# Side-chain swaps in a nanobody against a PTS sugar transporter subunit IIA

The starting design was a 114-residue nanobody that set all three CDR loops against its target, a PTS sugar transporter subunit IIA from Lactobacillales. All structures and outcomes here are computed predictions, untested by experiment.

Target sequence: MDIRDLLLKNVMIMDLKGTTKEAVIDEMVAKYHAEGIVTDADEYRNDILKRESESTTGIGEGIAMPHAKDSAVTRATVLFAKSTKGVDFNALDGQPVHLFFMIAAPEGANNEHLAALAALSSTFDQ

Starting nanobody: QVQLVESGGGLVQAGGSLRLSCAASGSVDGAFYRGWYRQAPGKQRELVAAITIFGRLIYADSVKGRFTLSRDNAKNTVYLQMNSLKPEDTAVYYCNVALDGNYWGQGTQVTVSS

Numbering runs sequentially along each chain and follows no antibody scheme. In CDR1, the binder's F32 lay against target I59, M65, H67 and L117, while Y33 hydrogen-bonded to target S55 and the T56 backbone. From CDR2, F54 covered target I59, I63 and F124, R56 formed a salt bridge with target E61, and I58 joined framework L47 against target L92. In CDR3, D100 paired with target K69, and N102 hydrogen-bonded to target S55.

Each variant was built on the best design so far, called the current lead, and compared with it.

## A98M

Against the starting design, A98M likely won on binding. The CDR3 alanine had only grazed target R51, whereas methionine reached target T57, I59 and M65. Its long, flexible, nonpolar side chain probably filled space that a methyl group had left open. Nearby, binder F32 traded target H67 for S121 and F124, and the binder's G30 backbone gained a hydrogen bond to target S121. This variant became the current lead.

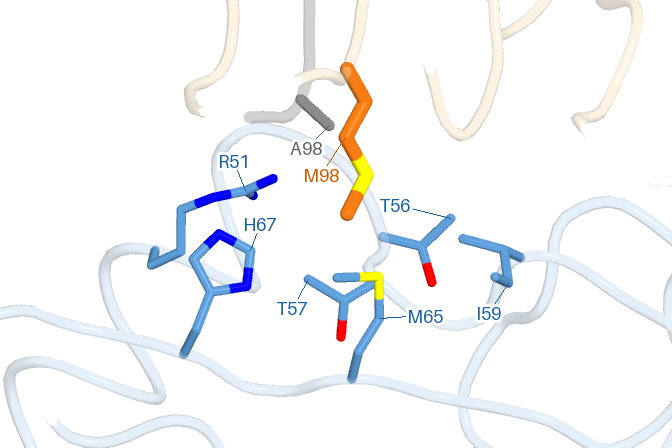
A98M, with the old side chain in gray, the new one in orange, and target R51, T56, T57, I59, M65 and H67 in blue. Only one of the repeated predictions is pictured each time, with dashes for its possible hydrogen bonds; the text counts only contacts that most of the models share.

## N102G

Applied to this binder, N102G was predicted to be beneficial for binding. Asparagine had touched target R51 and hydrogen-bonded to S55. Glycine instead made a backbone hydrogen bond to target E54, and the whole pose shifted. Binder F32 left target I59 and L117 for H67 and I103, the new G30 bond disappeared, and binder D29 came near the like charge of target E112.

Removing the side chain may have let CDR3 settle closer to the target, outweighing those costs. The swap was carried forward.

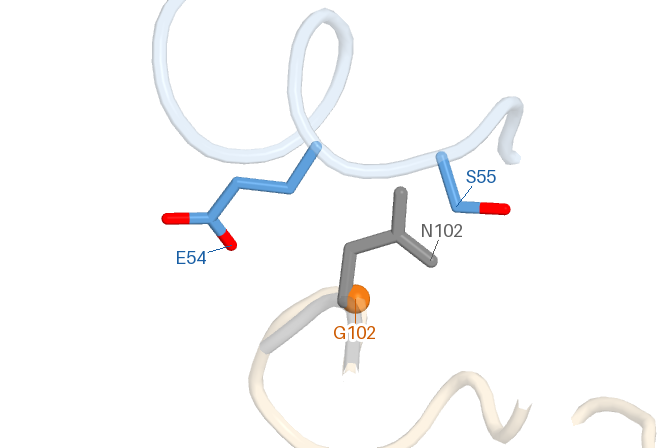
N102G beside target E54 and S55, with the old binder laid onto the new pose.

## F32L, Y33H and F54L

The variant combining F32L, Y33H and F54L was expected to bind more tightly than the current lead. In the shifted pose, F32 had touched target M65, H67, I103, L114 and A118; leucine kept M65 and H67 and turned toward T57 and I59. Histidine at binder position 33 retained tyrosine's bond to the target T56 backbone and its contact with L92, but let go of S55 and I59. Binder L54 still met target I59 and S122, giving up M65 and A119.

Elsewhere, binder T52 reached target I59, and binder D29 no longer sat near target E112. Smaller side chains may have fitted this surface more comfortably, but no single swap could be credited. All three entered the current lead.

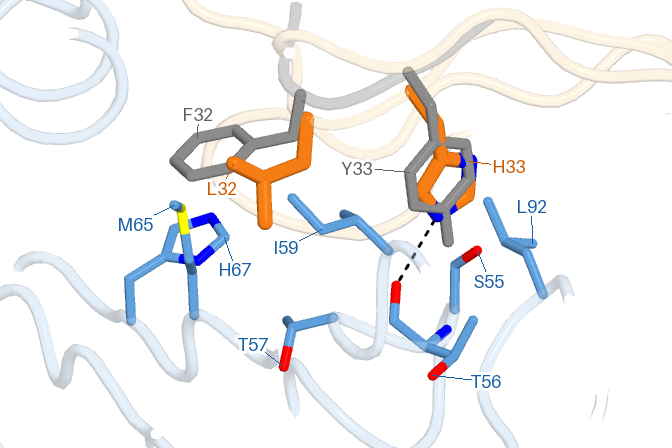
F32L and Y33H among target S55, T56, T57, I59, M65, H67 and L92.

## D29E

What D29E did, basically, was leave predicted binding as it was. Aspartate had brushed target N111, and the longer glutamate merely brushed L114. Neither acid found a charged partner at this edge of the interface, and D29 stayed.

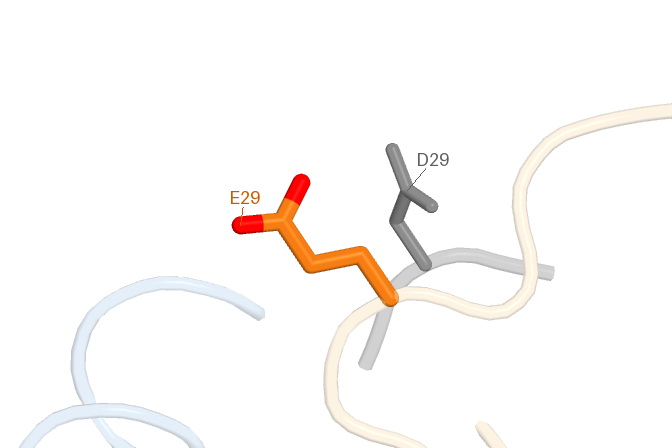
D29E, with no target residue close enough to be drawn.

## A50H, G101A and G102R

Against the current lead, A50H with G101A and G102R likely lost on binding by a wide margin. Binder A50 had sat just within reach of target L92, G101 had skimmed target R51 and E54, and G102 had bonded to E54 through its backbone. The variant could not be placed reliably on the target, so its contacts offered no explanation. Each swap added bulk near the target, making crowding plausible, but the blame could not be assigned. None was kept.

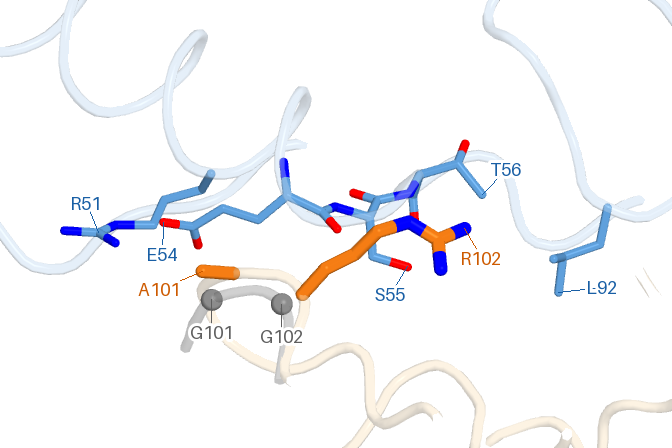
G102R and G101A near target R51, E54, S55, T56 and L92, with the variant laid onto the earlier design's pose.

## L32I

L32I was predicted to be neutral for binding. Isoleucine met the same target residues as leucine: T57, I59, M65 and H67. The patch appeared to accept a nonpolar side chain of this size wherever it branched. The current lead kept L32.

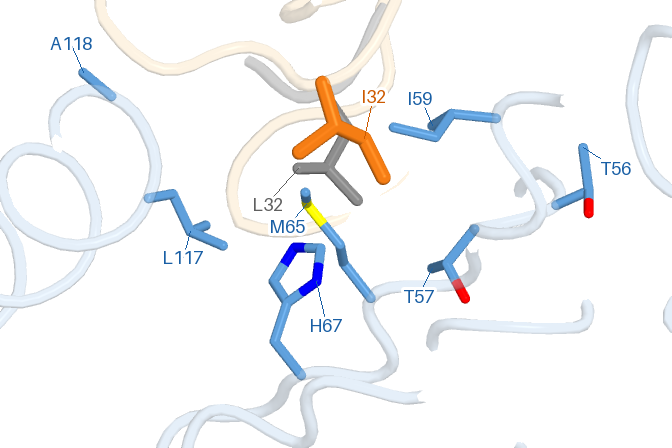
L32I with target T56, T57, I59, M65, H67, L117 and A118.

## L54V

Taken alone, L54V was expected to bind about as tightly as the current lead. Leucine had rested on target I59 and S122, while the shorter valine touched F124 instead. One nonpolar contact may have compensated for another. L54 was retained.

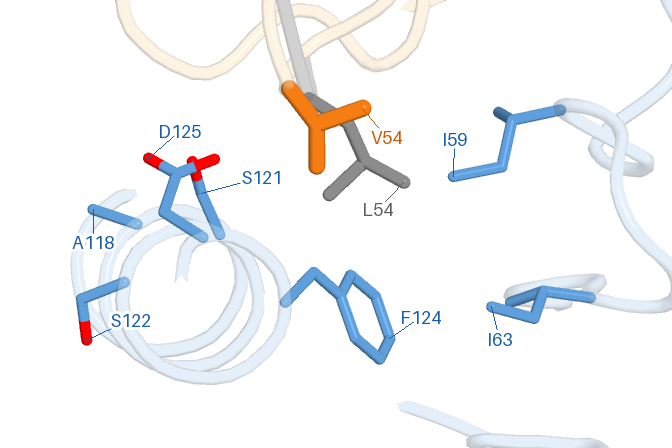
L54V with target I59, I63, A118, S121, S122, F124 and D125.

## G102Q

The predicted effect of G102Q was to reduce binding sharply. Glutamine lay against target E54 and S55 and hydrogen-bonded to the S55 backbone, but glycine's backbone bond to E54 was gone. So were bonds that the current lead made from binder N96 to target S55 and from binder W104 to the target E54 backbone. Binder L32 also lost target I59. The added side chain seemed to disrupt more than it supplied, and the swap was dropped.

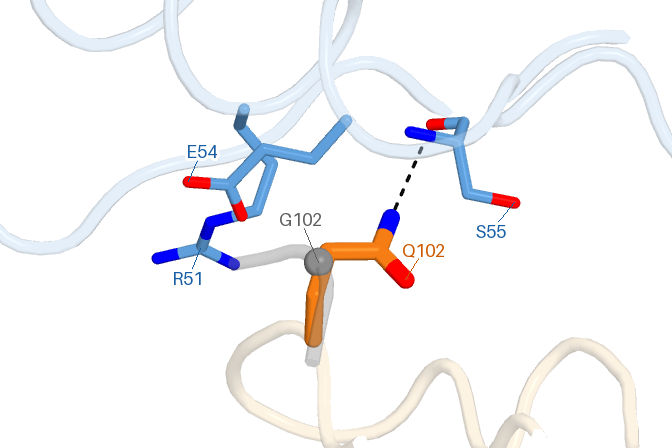
G102Q beside target R51, E54 and S55.

## G102N

Against the current lead, G102N, which restored the starting residue, likely lost heavily on binding. In place of glycine's backbone bond, asparagine hydrogen-bonded to target E54 and the R51 backbone. Binder Y37 also gained a bond to target S55, and binder L54 reached target E61.

Yet the binder's N96 and W104 bonds vanished again, and its M98 lost target R51. The new hydrogen bonds apparently could not replace the close fit that glycine allowed. G102 stayed.

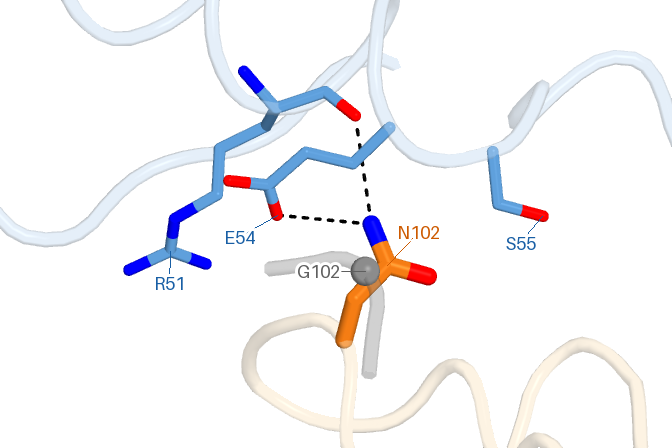
G102N beside target R51, E54 and S55.

## V28T, L57I and G102A

Applied together, V28T, L57I and G102A were predicted to be strongly detrimental to binding. Binder positions 28 and 57 had no consistent target contact before or after. Alanine at 102 only grazed target R51, E54 and S55, without glycine's backbone bond. Binder W104 lost its bond to target E54, and binder L32 slipped off target I59.

The resemblance to G102Q suggested that even a methyl group was too much here, although this variant did not isolate G102A. All three swaps were discarded.

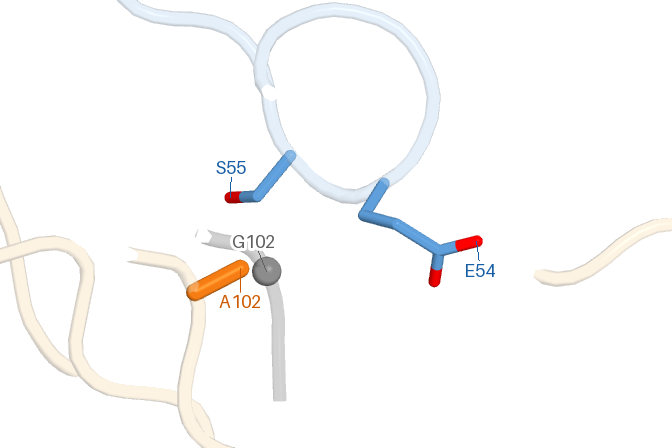
G102A beside target E54 and S55.

## R56K

On its own, R56K was expected to bind about as tightly as the current lead. Like arginine, lysine lay along target E61 and formed a salt bridge with it, so either long, positive side chain seemed to serve. R56 remained.

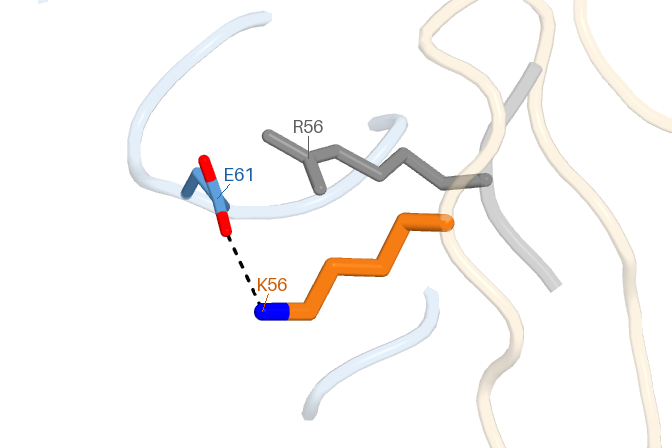
R56K facing target E61.

## I58L

In essence, I58L left predicted binding unchanged. Isoleucine had touched target L92 and D93, and leucine kept only L92. Covering that nonpolar residue probably mattered more than touching the aspartate. The swap was not adopted.

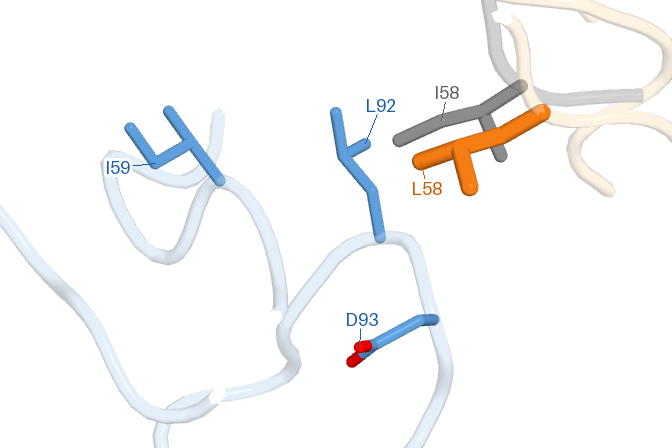
I58L with target I59, L92 and D93.

## R56H

Against the current lead, R56H likely tied on binding. Histidine stayed against target E61, replacing arginine's salt bridge with a hydrogen bond. Since histidine is mostly uncharged at neutral pH, a polar partner for E61 appeared sufficient. The current lead kept arginine.

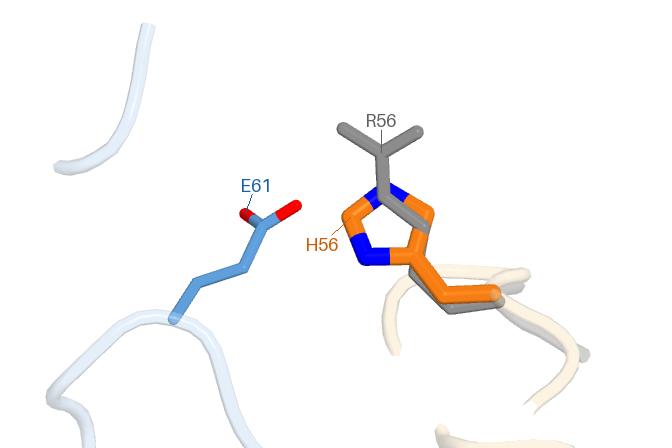
R56H facing target E61.

## D29G

D29G was predicted to be neutral for binding. Aspartate's faint touch on target N111 gave way to no lasting contact at all. Together with D29E, this suggested that the side chain contributed little. D29 was left in place.

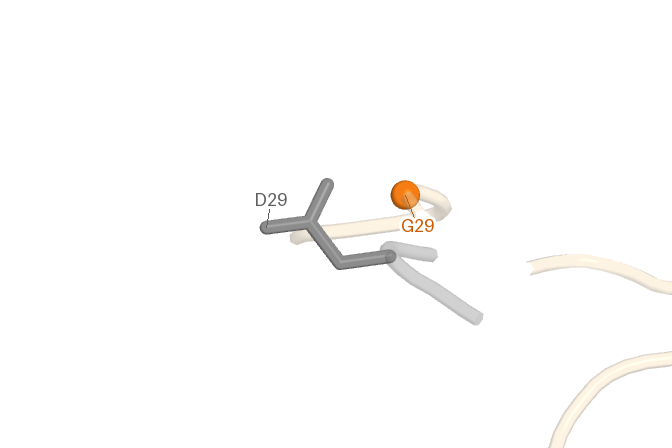
D29G, with no target residue near enough to be drawn.

## T52I, L99Y and D100Y

The variant carrying T52I, L99Y and D100Y was expected to bind far less tightly than the current lead. Binder T52 had rested on target I59, L99 had touched target N111 and bonded through its backbone to H67, and D100 had paired with target K69. No dependable pose emerged for the variant, leaving the cause unresolved. Adjacent tyrosines may have overcrowded CDR3, or isoleucine may have fitted poorly in CDR2. The swaps were set aside.

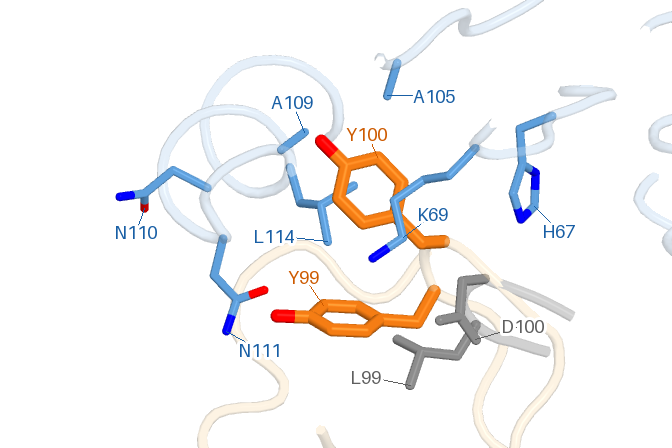
D100Y and L99Y with target H67, K69, A105, A109, N110, N111 and L114.

## N96Q

What N96Q did was reduce predicted binding. Glutamine preserved asparagine's hydrogen bond to target S55, and binder D100 even gained a backbone bond to target R51. The contacts therefore did not explain the loss, though the extra methylene may have strained the local fit. N96 stayed.

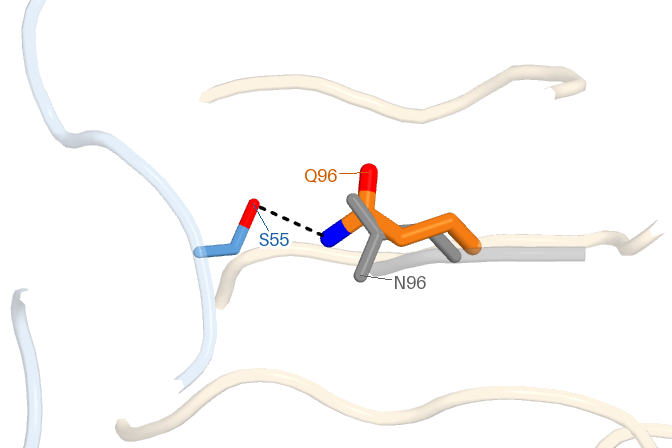
N96Q facing target S55.

## D100Q

Against the current lead, D100Q likely came out even on binding. The salt bridge to target K69 was lost, and a backbone hydrogen bond to target H67 appeared. Either the new bond compensated or the salt bridge was worth little, as is common for ion pairs exposed to water. D100 was retained.

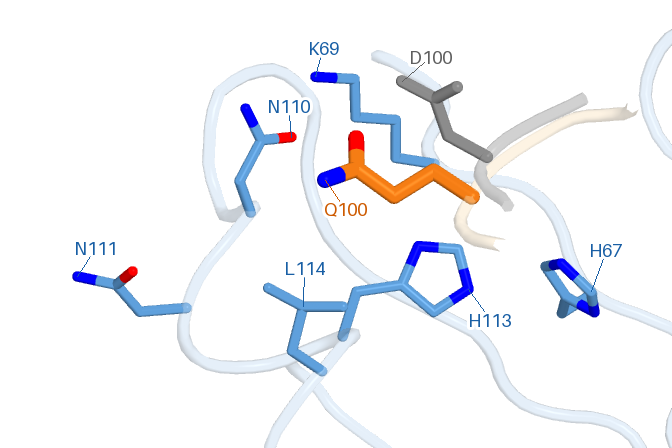
D100Q with target H67, K69, N110, N111, H113 and L114.

## G30K

Applied to this binder, G30K was predicted to be neutral for binding. Glycine had just reached target A115, while lysine leaned on A118 without finding an acidic partner. There seemed to be room for a long side chain but little reward, and the swap was not kept.

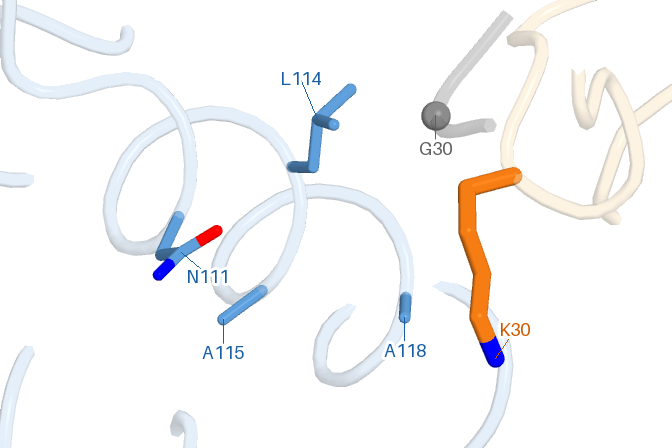
G30K with target N111, L114, A115 and A118.

## The best design and what the target wants

The best design carried A98M, N102G, F32L, Y33H and F54L. It had a confidently modelled interface and was predicted to bind far better than the starting nanobody.

Final nanobody: QVQLVESGGGLVQAGGSLRLSCAASGSVDGALHRGWYRQAPGKQRELVAAITILGRLIYADSVKGRFTLSRDNAKNTVYLQMNSLKPEDTAVYYCNVMLDGGYWGQGTQVTVSS

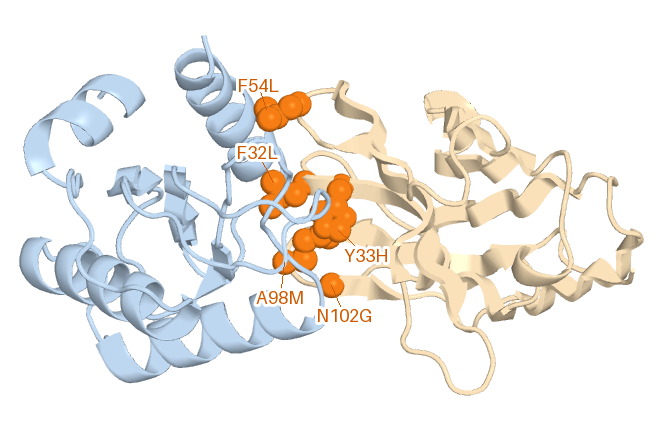
The whole final complex, with the target in pale blue, the binder in pale orange, and side chains that differ from the start as orange spheres.

The predictions favored medium-sized nonpolar side chains over the target surface around T57, I59, M65 and H67. Leucine or isoleucine served at binder position 32, and leucine or valine at 54. Methionine was preferred to alanine at 98, where it finally lay against target R51, S55, T57 and H67. Target L92 was covered by binder L47, H33 and either isoleucine or leucine at 58, with H33 also bonding to the target T56 backbone.

The strictest predicted preference lay beside target E54 and S55. Glycine at binder position 102 and asparagine at 96 supported a close set of hydrogen bonds that included framework W104. Charge looked more negotiable: target E61 accepted arginine, lysine or histidine at binder position 56, glutamine could replace binder D100 opposite target K69, and binder positions 29 and 30 tolerated the swaps tried.

The predictions argued against putting a side chain at binder position 102 or lengthening the one at 96, even when new hydrogen bonds appeared. They also disfavored the bulkier combinations tried at positions 50, 101 and 102 and at 52, 99 and 100.